# Antibody edits against a Bordetella HPt domain-containing protein

Target, an HPt domain-containing protein from Bordetella: MLLDLQTLAELYPDRAGRCQFLRRAVEILRDDRRDLRRALAGRACARAGDLAHRIQGSVAFLTGQPEQAASLLQPLARAIKQGLPPGSQQVQDIAQAHLLALESTIEKTIGELEP

Starting antibody Fv, numbered sequentially along each chain: VH: QVQLVQSGAEVKKPGSSVKVSCKASGGSISKFAVGWVRQAPGQGLEWVGSVSAFFDTTNYARKFQGRVTITADKSSNIAYMELTSLRFEDTAVYYCARGLIPFTRSPDGRVWILDAVWGQGTTVTVSS VL: QSALTQPPSASGSPGQSVTISCTGTYNDIGGYDLVSWYQQHAGKVPKLMIFEVSNRPSGVPDRFSGSKSGNTASLTVSGLQAEDEADYYCSSVDVSKDVTVFGGGTKLTVL

Predicted structure:
């Protein structure tokens, strides 16, 4: 998934501001992803549902692609509503892997913005 | 760059309803929240509520609960605020503004802050 | 009543610094970095001066700065100029209620 650099430049016209924003964004996304993993492991479905919904919004904002964010997170949200039936681990692993890749993309972009 | 353009001034009678529009250009309302703020003559800024397409949520200030409906129509790129059972004290300028997720440590991530992009305002006058 | 408390007025002479306070609670100011400040000249749309406590949007002069300590946020305007005469509003999110709150506003007079 690619970042919506145009929107970021509109909000943070200078490079330092964009960099600071992206550092905050990757920290929050990483914490939310870890919290989601913990909630899923503990079968805290109400908490996991809230986290999945928040992460979907964060991904949609960062990438500018709400359809892609929904395709990633809606299968997991459905599994959570169903009480995490047997076989739902694959949906969880797919979401985790894509979120890790997005975090890596953010880190790479930060490195390109800093001298 | 995102711009927000609001519908024109309205004069309404007490007990009626008003529906103010907020059209976005230069960006999709599916990518940000739209918040509504009003200002009565000689008074301060007062938050009315917001809508988010990402979270499929609305939030209303408690004093407007039951009288306000805020919606977003993605196909037209227009957000709306409808206020019913109008009273004389609802006379105000009504602003729409872009709301963004603050990427700070927040407990739920559904929190919005209003940024620099505001509509020009819509004057609503409630008069007999 | 405003959820955030601001002094109703402030004043300073050209070249001086003025600080406007905004006091709330842990849930809207103290616990999170969600404070914004708006400048409003008479008859104009509010202009965002500061967001997330201390960040300036592009185009806002560096003589405007924001900070917080405990449950009180502050906007400092240094090197006062005549055009700084305006109403200033703080805003934040009360995370316990998921609502945006505003201060009552401060009328800044440049003497």

All structures and binding effects were computed with a model, and none was measured.

## CDR-H2 and CDR-L2

The first candidate introduced heavy F55V and light E52Q, with no shift in predicted binding from the starting design, which remained the reference. Heavy F55 had rested against target G57, whereas the smaller valine only grazed Q56 and G57. Light E52 had formed a salt bridge with target R24, which neutral glutamine could not retain. Neither contact appeared essential in this setting.

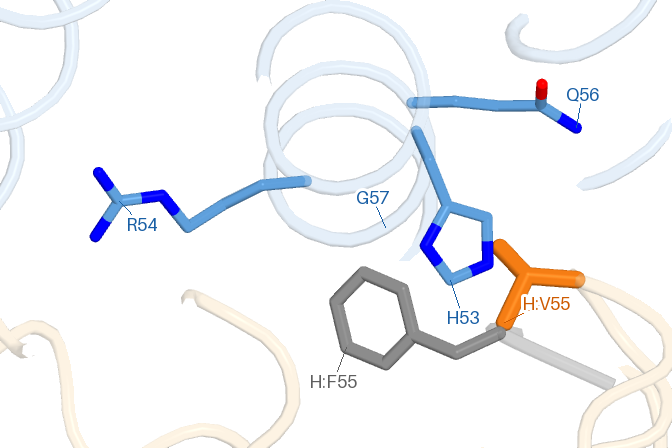
Heavy F55V near target R54, Q56 and G57, with the old side chain gray, the new one orange and target residues blue. These views use one predicted model apiece and draw its polar contacts as dashes; the text counts only contacts that most of the models share.

## CDR-H3 and its surroundings

Heavy R98F/F103M with light S58P, checked in silico, looked equivalent to the reference. In CDR-H3, F103 had lain against target F21, A25, S58, F61 and L62. Methionine gave up the aromatic partners but kept the rest and reached I28, suggesting that a flexible hydrophobic side chain could serve here. The other edited positions hardly engaged the target, while heavy F32 gained contact with target T7 and L11.

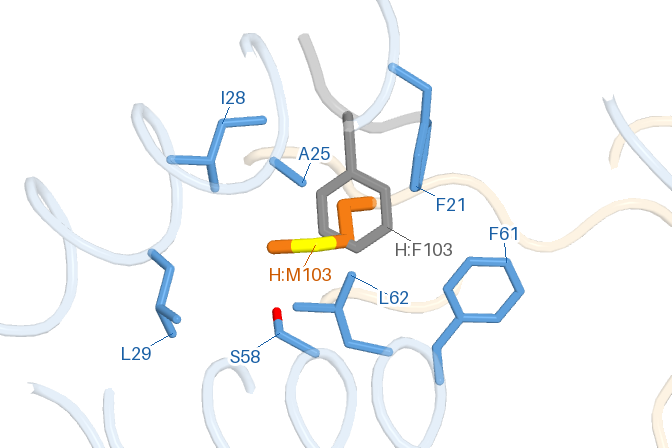
Heavy F103M among target F21, A25, I28, S58, F61 and L62.

The complex with heavy T104D/R105K was predicted to bind less tightly than the reference. Heavy T104 had brushed target I28, and heavy R105 had paired with target D31. The candidate could not be placed reliably, so its contacts were unknown. A carboxylate near hydrophobic I28 and acidic D31 may have been unfavorable, or lysine may have substituted poorly for arginine.

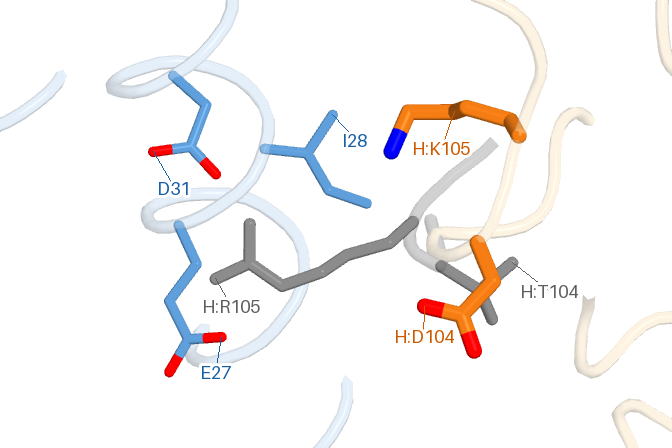
Heavy T104D/R105K, laid onto the earlier design's pose, beside target E27, I28 and D31.

Heavy L100R with light S58F made predicted binding no different. Heavy L100 had contacted target L11 and F61, and arginine kept only L11. Light F58 met target D14, where serine had skimmed P13. The pose shifted: heavy F103 lost target A25, S58 and L62, while heavy R105 settled against target R54. The new contacts may have offset the losses.

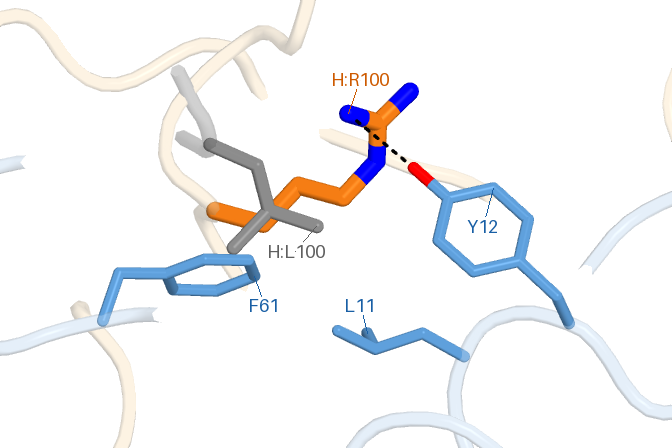
Heavy L100R near target L11, Y12 and F61.

Introducing heavy F103D/T104A brought a decline in predicted binding, and the model found no dependable placement. The edits replaced the ring lying against target F21, F61 and L62 with a short, charged group, and trimmed the side chain beside target I28. Since methionine had been tolerated at heavy 103, the cost of burying a charge was a plausible cause, although T104A could have contributed.

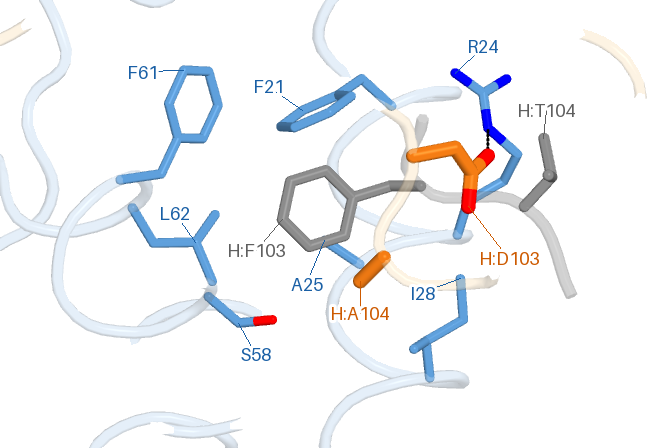
Heavy F103D/T104A with target F21, A25, I28, F61 and L62.

In silico, heavy I101L/D108Y looked level with the reference. Leucine made firmer contact with target F61 than isoleucine had, while tyrosine, like the aspartate before it, stayed at the fringe of target R54. The salt bridge between heavy R105 and target D31 disappeared, possibly cancelling a gain in packing.

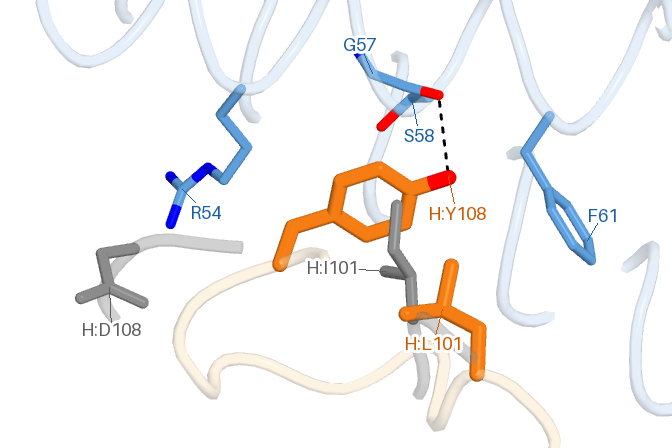
Heavy I101L/D108Y near target R54, G57 and F61.

The complex with heavy S30K/I101L/T104V was predicted to bind far more tightly, and this candidate became the reference. Heavy L101 again met target F61 and now also hydrogen-bonded through its backbone to target Y12. Heavy V104 stayed in light contact with target I28, a neighbor chemically suited to valine. Heavy K30, in CDR-H1, made no lasting contact, where serine had brushed target P66. Heavy R105 gained salt bridges to target D32 and D35, though it also approached the like-charged R47. Because I101L had brought no gain alongside D108Y, the improvement could be assigned only to the combination.

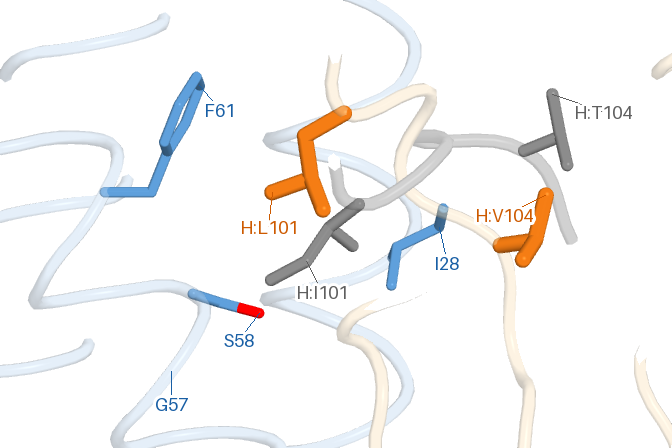
Heavy I101L/T104V beside target I28, G57, S58 and F61.

## The loops around target L11, R24 and R54

Heavy P102K with light N55K made predicted binding much stronger, and both edits entered the reference. Heavy P102 had formed a backbone hydrogen bond to target R24, whereas lysine only grazed target Y12. Light K55 preserved the asparagine's hydrogen bond to target Q20. Elsewhere, heavy F103 gained target R24, heavy R110 moved from target H53 to G57 and the backbone of R54, and heavy W112 left target F61. Removing proline may have let CDR-H3 settle differently, but the edited residues' own contacts did not explain the gain.

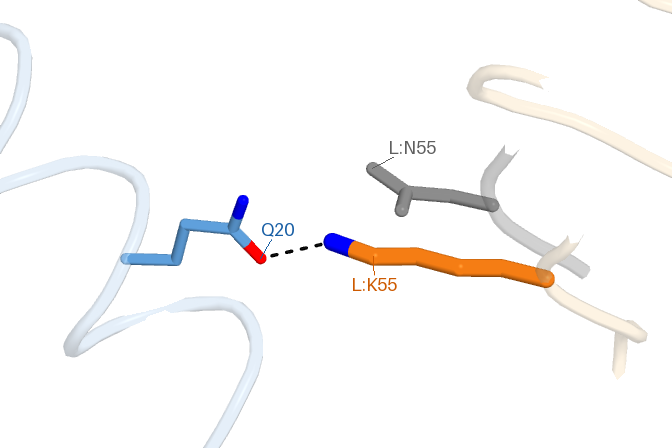
Light N55K beside target Q20.

Introducing heavy F32V/R98Y produced no shift in predicted binding. Valine loosened the contact that heavy F32 had made with target L11, and tyrosine lost the arginine's marginal contact with the same residue. Heavy K31 meanwhile came against target F61 and hydrogen-bonded to its backbone, perhaps compensating.

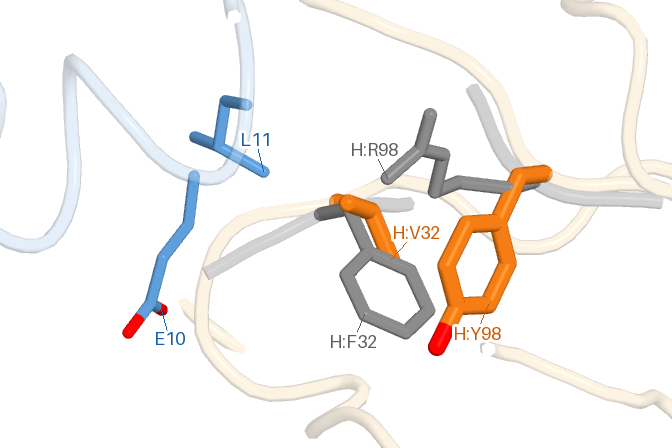
Heavy F32V/R98Y near target E10 and L11.

Checked in silico, heavy K102H/R110F looked like an improvement and became the reference. Histidine lay against target R24, which a largely neutral ring should suit better than a positive lysine. Heavy R110 had hydrogen-bonded to target S58 and the R54 backbone, yet phenylalanine made no stable contact, so those bonds appeared dispensable. Heavy K31 gained target L11, and light E52 regained its salt bridge to R24, although light K55 also lay near that positive residue. Removing two positive charges near target arginines may have helped, but neither edit was tested alone.

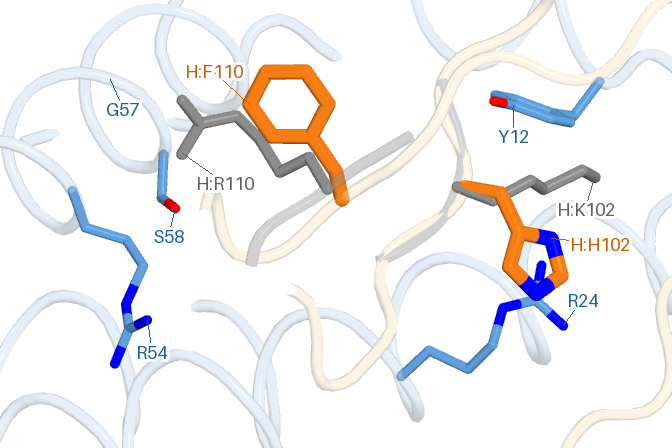
Heavy K102H/R110F with target Y12, R24, R54, G57 and S58.

## The loops along target G57 and F61

The complex with heavy F55Y/L101G/H102W was predicted to bind far less tightly than the reference. Tyrosine kept its contact with target G57 and added a hydrogen bond to that residue's backbone. Glycine retained the backbone bond to target Y12 but lost the leucine's packing against F21 and F61. Tryptophan spread from target R24 to Y12 and F21, and heavy F110 and W112 reached target F61. Heavy K31 lost target L11, and heavy S106 lost its bond to target R54. The added aromatic contacts apparently could not replace the leucine, though a more flexible loop or the bulk of tryptophan may also have mattered.

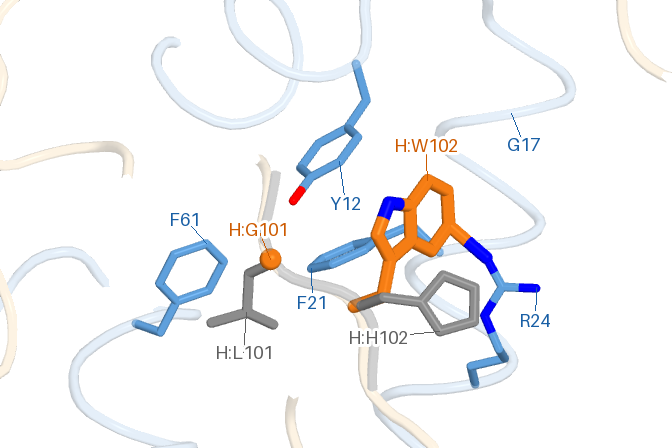
Heavy L101G/H102W among target Y12, F21, R24 and F61.

Heavy P107G/D108S made predicted binding weaker. Glycine kept the proline's backbone hydrogen bond to target R54, and serine remained as peripheral to R54 as aspartate had been. However, heavy S106 lost its own backbone bond to R54 and heavy K31 left target L11, while heavy F54 gained target G64. Proline may have been holding this turn in a useful shape.

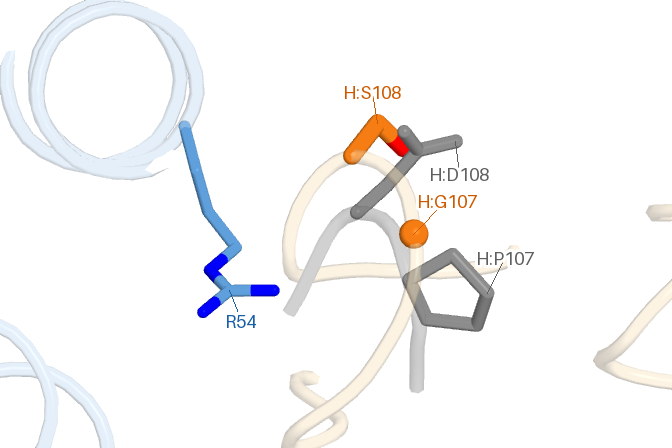
Heavy P107G/D108S beside target R54.

Introducing heavy K31F/F54T/L100M led to a decline in predicted binding. Heavy F31 kept the lysine's contacts with target T7 and L11 but could not form its salt bridge to E10. Heavy T54 retained target F61 but lacked the ring's reach to A60. Methionine matched the leucine's contacts with target L11 and Y12, while heavy F32 lost L11. Reduced hydrophobic coverage and the missing charge pair were both plausible causes.

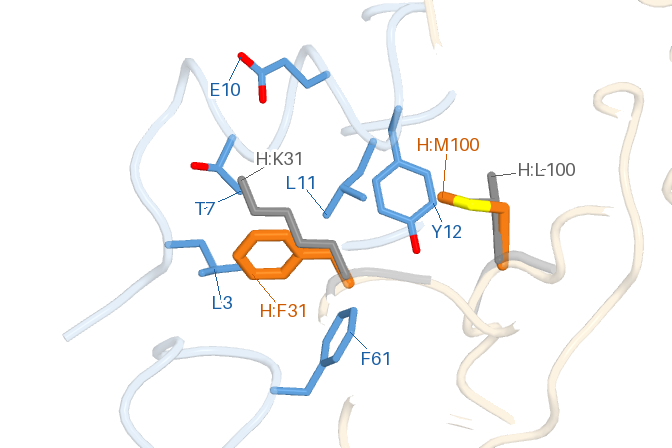
Heavy K31F/L100M near target T7, E10, L11 and Y12.

Evaluated in silico, heavy F55Y/D108S looked about equal to the reference. Tyrosine again added a hydrogen bond to the backbone of target G57, and serine stayed marginal to target R54. Heavy K31 exchanged its salt bridge with target E10 for one with D4. The tolerance of this pair suggested that the earlier declines involving these edits came mainly from L101G/H102W and from P107G, respectively.

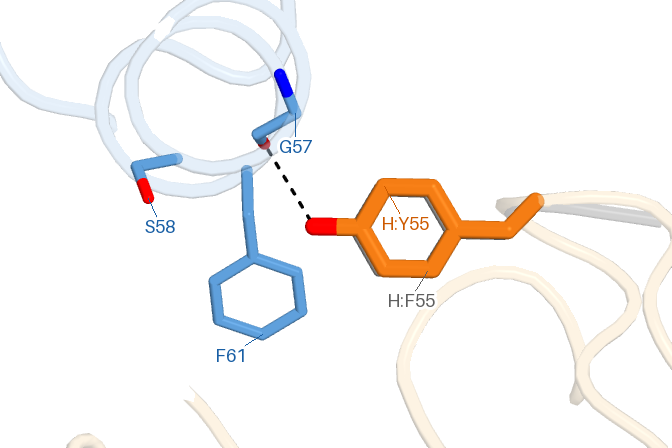
Heavy F55Y beside target G57, S58 and F61.

## The whole interface

The best design was the candidate that introduced heavy K102H/R110F. Relative to the start, it carried heavy S30K/I101L/P102H/T104V/R110F and light N55K. It was predicted to bind far better than the starting design, and its interface was modelled with confidence.

Final sequence: VH: QVQLVQSGAEVKKPGSSVKVSCKASGGSIKKFAVGWVRQAPGQGLEWVGSVSAFFDTTNYARKFQGRVTITADKSSNIAYMELTSLRFEDTAVYYCARGLLHFVRSPDGFVWILDAVWGQGTTVTVSS VL: QSALTQPPSASGSPGQSVTISCTGTYNDIGGYDLVSWYQQHAGKVPKLMIFEVSKRPSGVPDRFSGSKSGNTASLTVSGLQAEDEADYYCSSVDVSKDVTVFGGGTKLTVL

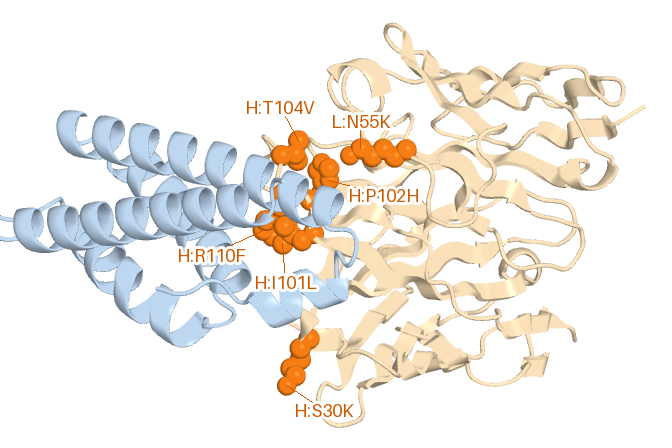
The final complex, with the target pale blue, the binder pale orange and side chains that differ from the start shown as orange spheres.

The predictions favored a hydrophobic CDR-H3 core. Heavy L101 covered target F21 and F61, and heavy F103 covered target F21, R24, A25, I28, S58 and L62, with methionine tolerated in an earlier background. Heavy L100 and F32 lay against target L11, although both accepted substitutions, and heavy F54 covered target A60 and F61.

Around this core, the favored design had histidine at heavy 102 against target R24, valine at heavy 104, and proline at heavy 107, where the loop's backbone bonded to target R54. Heavy K31, heavy R105 and light E52 paired with target E10, D31 and R24, respectively, though each salt bridge was lost in some candidate without a net predicted cost. Heavy 55, 98 and 108 and light 58 were permissive.

The predictions argued against acidic residues at heavy 103 or 104, glycine at heavy 101 or 107, and tryptophan at heavy 102. They also argued against shrinking heavy F54 while removing the charge of heavy K31. Each of these cautions rested on edits made in combination.